# A minibinder against a mycobacterial DUF2694 protein

A single tyrosine, carried on a helix, was the most distinctive residue of the site examined here on a DUF2694 domain-containing protein from Mycobacteriaceae. The site spanned that helix, a neighbouring strand and the segments around them, and its partner was a minibinder of 89 residues. All structures and binding effects described below were computed, not measured.

Target sequence: MAAQTYIEASRDAALVVEVDPWGAVIRVQLEREVTRSWDAGTLGERIVRLYRLAALRGRCDERERMNEDGADLAPSAAYPSRGEIDEYRRTIDF

Starting binder sequence: MSEEDYEYLIQLMQNGLGDKIDVLVKVGNVLIFVAKSDSDDAAARFAEYEEAVREVAEKYRDRGATYAAESDKNPDGTTLYIIVLQVRD

Structure prediction before any mutation:
Amino acid sequence: MAAQTYIEASRDAALVVEVDPWGAVIRVQLEREVTRSWDAGTLGERIVRLYRLAALRGRCDERERMNEDGADLAPSAAYPSRGEIDEYRRTIDF
Amino acid sequence: MSEEDYEYLIQLMQNGLGDKIDVLVKVGNVLIFVAKSDSDDAAARFAEYEEAVREVAEKYRDRGATYAAESDKNPDGTTLYIIVLQVRD
């Protein structure tokens, strides 16, 4: 089975962040139009927000995997629920 | 901003953290540094890199240079370090 990664992107895919299942950042990709339109502070903040969303998805999947193996982990800050991920996704308005 | 200033910053970051850097790229006029780590060494290097980037941004302030340095602590104890430098030519 191919290794899974988690990708999140701005609405027009001009900024893309990809993380692996262990939370390492694999890639940050941006289109040239973003370099013209967004100042550095905006870009940095948006990279963090896309990273966090992608990483949260991986943590949710990890919790589900551990529970399939017999763990009994409730949602927490380290292992968010699907609902918490959906709420965070709604904050991504770029 | 001269390519020499970009090369200086890239070399500084590579010499310090090397393989521990997750992303170090230049896209157009934007330099991006990303590293995720739980080490004290990474924290110290991040502070060093922020100061170096700030000095370059100051050098090009009249050309609209800006930068950001951010850190974000993860629940697993690691910290995400990000530096973005944008210099208009």

In the starting model, the binder's four strands faced the target. The first two lay against target residues from W22 to T35, while the third and fourth covered the helix running from A40 to the tyrosine, Y51, and its neighbour R52. Each design was made from, and compared with, the running best, initially the starting binder.

## The sheet against the target's helix and strand

With T66->W and L80->Y in place, predicted binding was weaker than for the starting binder. Binder T66, on the third strand, had only grazed target A40, while L80, on the fourth, had rested against target Y51. The variant could not be placed reliably on the target. Both edits added bulk, so crowding was a plausible cause, but neither could be blamed alone, and neither was kept.

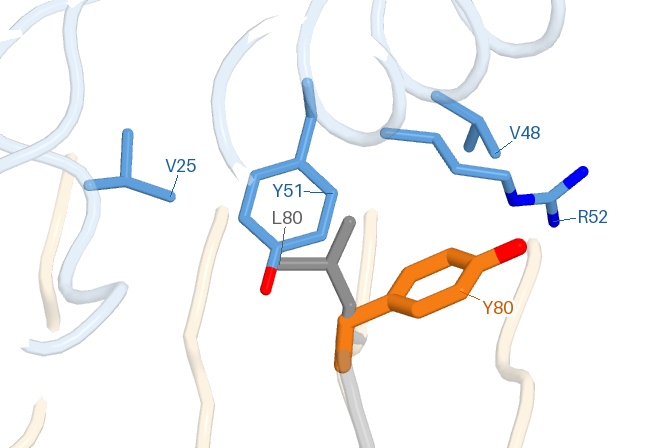
L80->Y overlaid on the earlier pose, with the old side chain in gray, the new one in orange, and target V25, V48, Y51 and R52 in blue. Each close-up shows one of several predicted models, with close polar atoms joined by dashes; the discussion ignores those that don't recur across predictions.

The computed effect of Q86->N on binding was positive, and this design became the running best. On the fourth strand, the glutamine had hydrogen bonded to the backbone of target T35, W38 and A40. Asparagine, the same amide on a shorter arm, kept the bond to T35. Elsewhere, binder T66 gained a hydrogen bond to the backbone of target A40, and binder N74 gained one to target R52. The shorter side chain may have let the neighbouring strand settle more favourably.

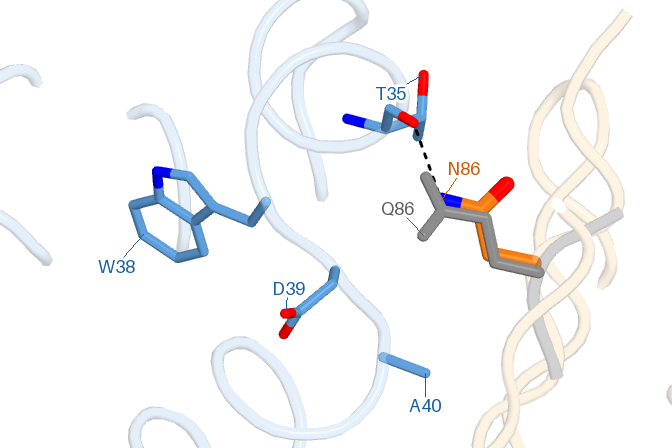
Q86->N with target T35, W38, D39 and A40.

Once I32->Q was made, the modelled interaction was about as strong as in the running best. The isoleucine, on the second strand, had packed against target L30, whereas glutamine only brushed target V28, L30 and I47. Binder V23 lost its contact with target V28, but binder V30 picked up target L30, which may have compensated. The isoleucine was retained.

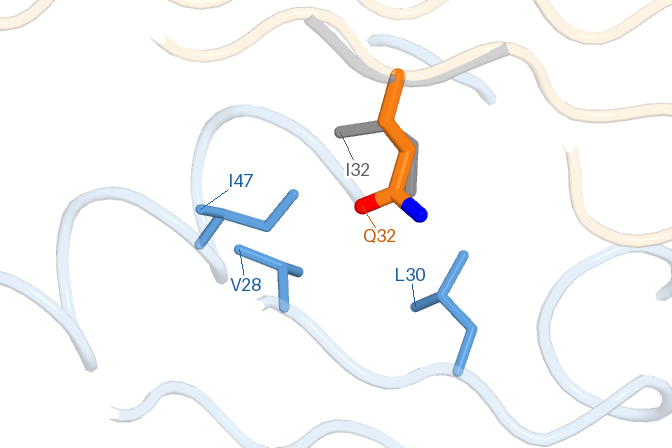
I32->Q beside target V28, L30 and I47.

Set against the running best, the variant with V23->A, K36->E, K73->R and V84->Y was predicted to bind far more weakly. Binder V23 had touched target V28, and binder K36 had hydrogen bonded to the backbone of target W22 while lying against G23. Binder K73 had scarcely reached target R52, and V84 had sat against target A40 and L43. No dependable pose emerged, and all four edits were dropped. Glutamate cannot replace lysine as a hydrogen bond donor, and tyrosine needs much more room than valine, but these possible causes were not separated.

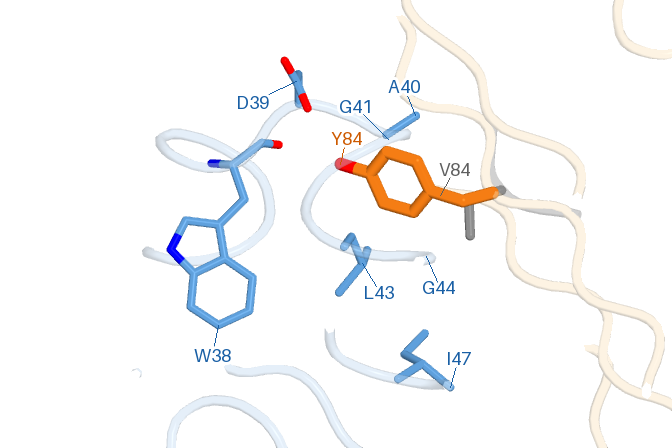
V84->Y overlaid on the earlier pose, among target residues including W38, A40, L43, G44 and I47.

The Y67->H design retained roughly the predicted affinity of the running best. Both rings at this third-strand position made only glancing contact with target A40, suggesting that the interface asked little of either. The edit was not carried forward.

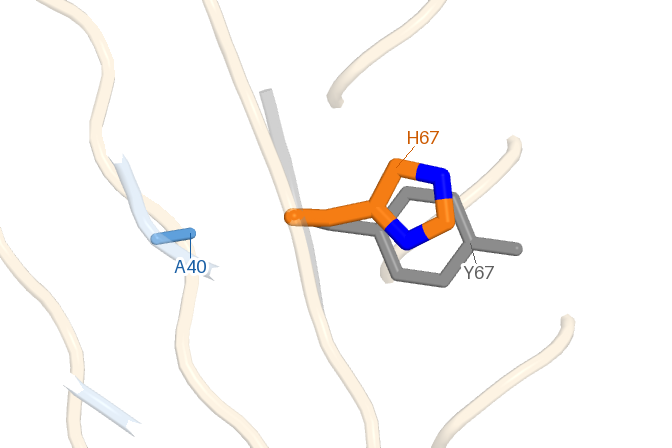
Y67->H near target A40.

## The aliphatic centre of the sheet

V84->K was a regression from the running best in predicted binding. The valine had supplied a compact, nonpolar surface to target A40 and L43, and the lysine variant had no trustworthy placement. A long, charged side chain probably fitted poorly there and would have had to shed water without a compensating partner. Valine stayed.

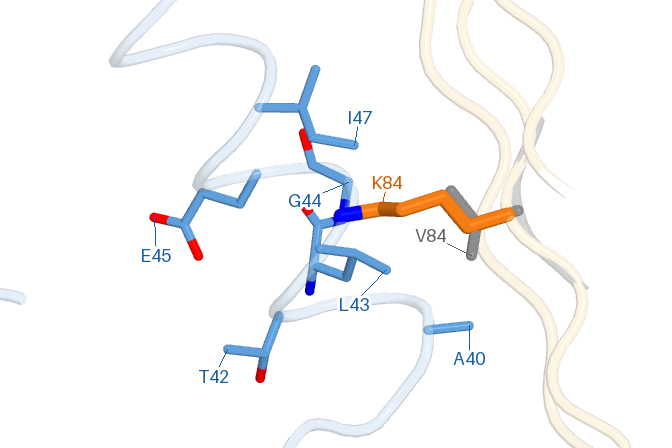
V84->K overlaid on the earlier pose, with target A40, T42, L43, G44, E45 and I47.

With V30->Q in place, binding was computed to be weaker than for the running best. Binder V30, on the second strand, had leaned on target T35, and the variant's pose was too uncertain to assign new contacts. A larger, polar side chain apparently suited this spot less well, even though glutamine had been tolerated at nearby position 32. The edit was discarded.

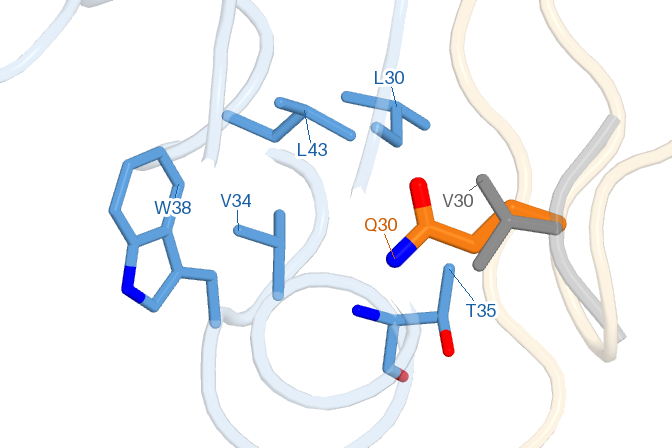
V30->Q with target L30, V34, T35, W38 and L43.

The predicted effect of I82->G on binding was negative, and the running best stood. From the fourth strand, the isoleucine had covered target I47 and V48. Glycine removed that side chain entirely, and the complex no longer took a well-defined arrangement. Lost hydrophobic packing was a likely reason, although glycine also tends to destabilise strands.

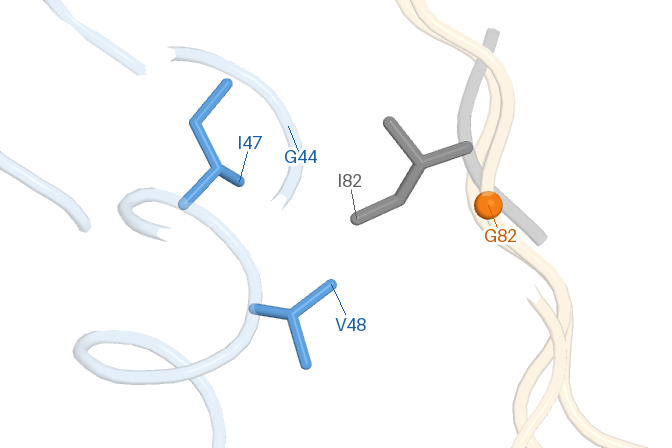
I82->G opposite target G44, I47 and V48.

Once I82->L was made, the modelled interaction was strengthened, and the edit joined N86 in the running best. Leucine kept the contact with target I47 but lay against G44 in place of V48. It has the same volume as isoleucine and branches farther from the backbone, which may have suited the shallow surface that a glycine leaves on a helix. Binder V23 also shifted from target V28 to target V25, and binder R88 gained a hydrogen bond to the backbone of target R36.

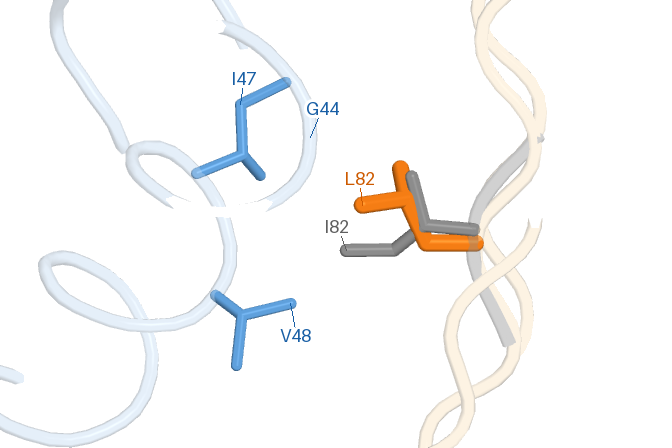
I82->L opposite target G44, I47 and V48.

## The strand edge and the face of the helix

Compared with the running best, the variant carrying D22->E, I32->Y, Y67->W and R88->I was expected to bind more weakly. Binder D22 and I32 had been only loosely engaged in the running best. The new E22 packed against target A24 and V25 and bonded to the latter's backbone, while Y32 packed against target V28 and L30 and bonded to the V28 backbone. Binder W67, like the tyrosine before it, hardly met target A40. Binder K36 added a bond to the backbone of target G23, and N74 added packing against target Y51.

Against these gains, binder I88 could not keep the arginine's bond to target R36, and binder V27 lost target L30. The contacts did not clearly explain the net loss, and none of the edits was kept.

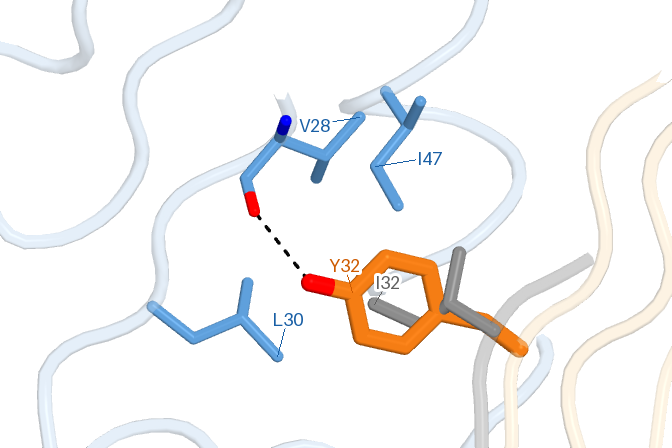
I32->Y beside target V28, L30 and I47.

For V27->L, K36->E, Y67->D and D72->N together, predicted affinity was greatly diminished relative to the running best. Binder L27 kept the valine's contact with target L30 and added T35, while position 67 remained marginal. Binder E36 gave up the lysine's contacts with target W22 and G23, bonding instead to target Y51 and the A24 backbone. Binder N72 lost the aspartate's packing against target V48 and its salt bridge to R52, although binder V23 gained target I26. The changes at 36 and 72 were plausible causes, neither of them isolated, and the design was set aside.

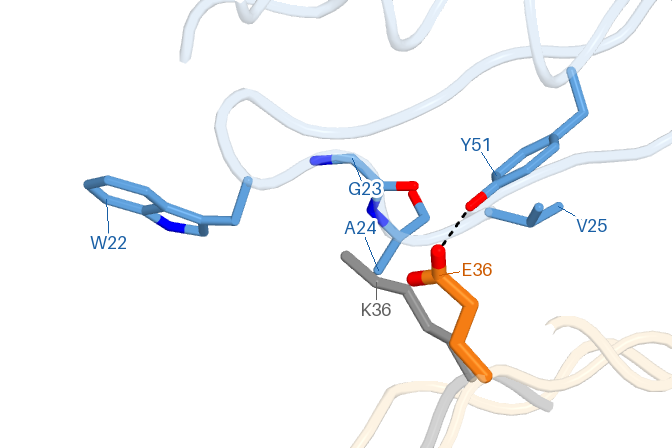
K36->E with target W22, G23, A24, V25 and Y51.

The combination of K73->I, P75->Y, L82->D and V84->L was a large regression in computed binding and was not adopted. The backbone of binder K73 had hydrogen bonded to target R52, and the loop residue P75 had rested on target A77 and A78. Binder L82 and V84 had together covered target A40, L43, G44 and I47. The variant yielded no reliable pose. Placing aspartate's charge against a nonpolar stretch of helix seemed the likeliest fault, though the other edits could have contributed.

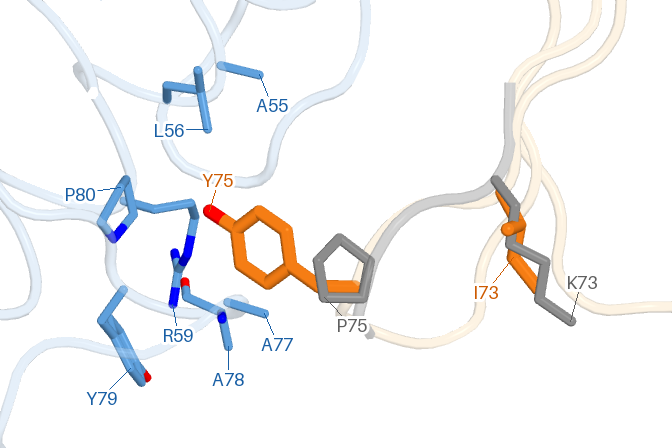
P75->Y and K73->I overlaid on the earlier pose, near target residues including L56, R59, A77, A78 and Y79.

With G16->K, D22->Q, T66->Q and D72->V in place, predicted binding was far stronger than for the running best, and all four edits were carried forward. Position 16, in the binder's helix, made no persistent target contact before or after. Binder Q22 turned a faint contact into packing against target A24 and V25, with a hydrogen bond to the V25 backbone. Binder Q66 preserved the threonine's contact with target D39 and its bond to the A40 backbone, and added packing against A40. Binder V72 traded the salt bridge for packing against target R52 while still touching V48.

Elsewhere, binder V23 regained target V28, V27 reached target T35, and K36 bonded to the backbone of target G23. Binder N86 and R88 lost bonds that they had made in the preceding running best, to the backbone of target W38 and R36 respectively. No single edit could be credited, but the salt bridge was evidently dispensable in this combination, perhaps because valine matched the nonpolar surface of target V48 and the stem of R52.

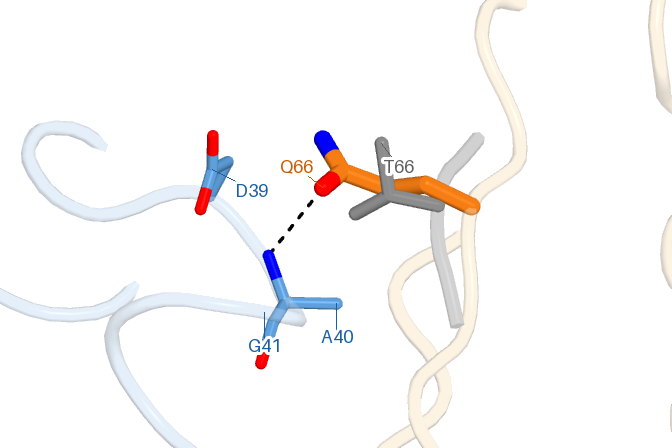
T66->Q with target D39, A40 and G41.

The effect of E70->R on modelled binding was positive, making this design the running best. Both side chains lay against target V48 from the third strand, but arginine also formed a salt bridge with target E45 and a hydrogen bond to the G41 backbone. The gain probably came from presenting a complementary charge to an acidic residue that had previously faced another acid.

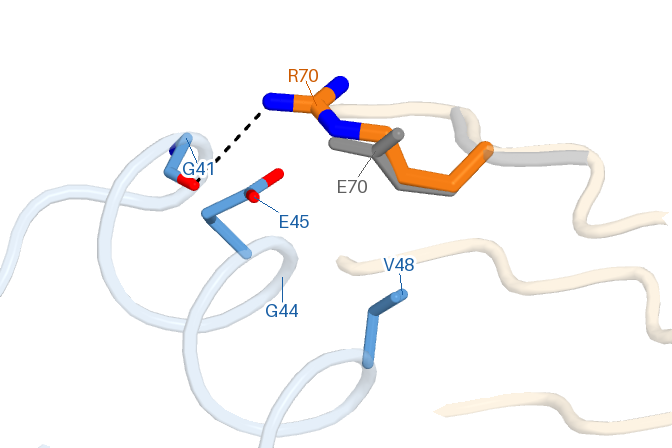
E70->R with target G41, G44, E45 and V48.

## The periphery and the surroundings of target Y51

Once T78->S was made, the predicted interaction was essentially preserved. Neither threonine nor serine at this fourth-strand position had lasting contact with the target, consistent with the neutral result. The running best kept its threonine.

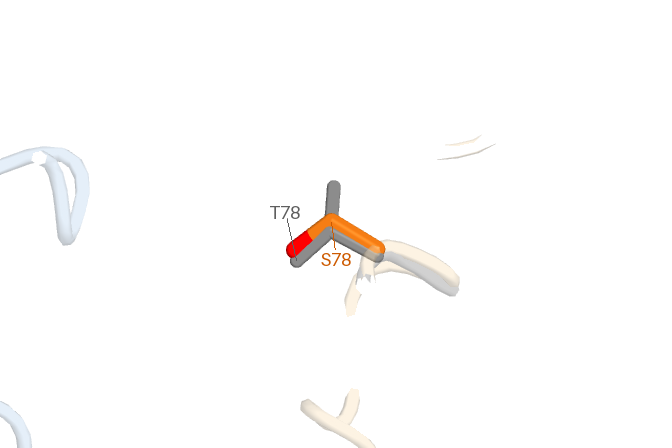
T78->S, with no target residue near enough to be drawn.

Relative to the running best, the variant with L24->I and R88->P was predicted to bind more tightly, and both edits were kept. Neither position, in the first strand and a loop respectively, steadily touched the target before or after. The first strand nevertheless repacked: binder V23 exchanged target R27 for I26, binder V25 gained target V28, and binder V27 gained target R32. The benefit was presumably indirect, perhaps arising from isoleucine's preference for strands or proline's rigidity.

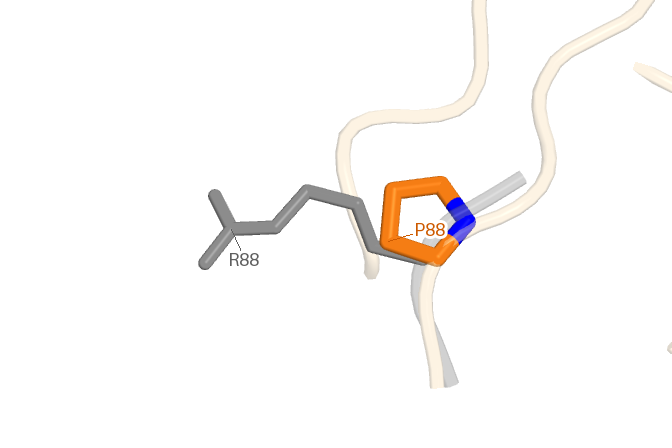
R88->P, with no target residue near enough to be drawn.

For V72->A with L80->N, computed affinity fell below that of the running best, and the pair was rejected. Alanine only skimmed target V48 and Y51, where valine had packed against V48 and R52. Binder N80 kept the leucine's contact with target Y51 and added hydrogen bonds to that tyrosine and the G23 backbone. Binder K36 gained packing against target G23 and A24 but lost its bond to W22, while binder P75 gained target R59 and binder V23 lost target I26 and V28. The new polar contacts apparently did not repay these losses.

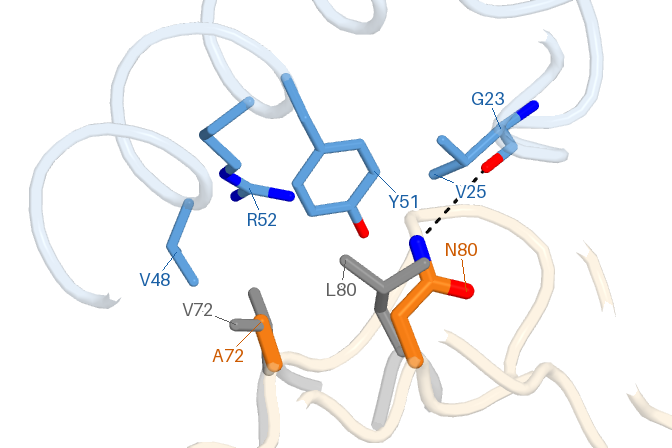
L80->N and V72->A with target G23, V25, V48, Y51 and R52.

## The interface as a whole

The best design overall carried G16->K, D22->Q, L24->I, T66->Q, E70->R, D72->V, I82->L, Q86->N and R88->P. It was predicted to bind far better than the starting binder, and its interface was modelled with confidence.

Final binder sequence: MSEEDYEYLIQLMQNKLGDKIQVIVKVGNVLIFVAKSDSDDAAARFAEYEEAVREVAEKYRDRGAQYAARSVKNPDGTTLYLIVLNVPD

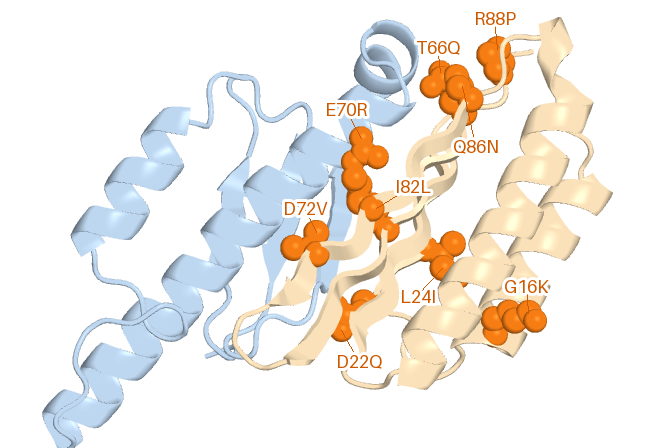
The final complex, with the target in pale blue, the binder in pale orange, and side chains that differ from the start as orange spheres.

The predictions favoured a sheet presenting moderately sized aliphatic side chains to the target helix: binder V84 against A40 and L43, L82 against G44 and I47, V72 against V48 and R52, and L80 against Y51. Binder valines 23, 25, 27, 30 and 34 extended this surface across target V25 to T35, together with the more tolerant I32, while binder P75 met target A77 and A78.

Around this centre, the models favoured arginine at binder position 70, opposite target E45, and the shorter amide at 86, bonded to the backbone of target T35. Single edits supported both choices, as they did leucine at 82. Binder Q22, K36 and Q66 also bonded to the target backbone, though their support came only from combined edits, and the unedited N74 bonded to target Y51.

The predictions argued against lysine at binder position 84, glycine at 82 and glutamine at 30. With less certainty, they also disfavoured acids at 36 and 82, large aromatics at 66, 80 and 84, and giving up nonpolar packing for additional hydrogen bonds.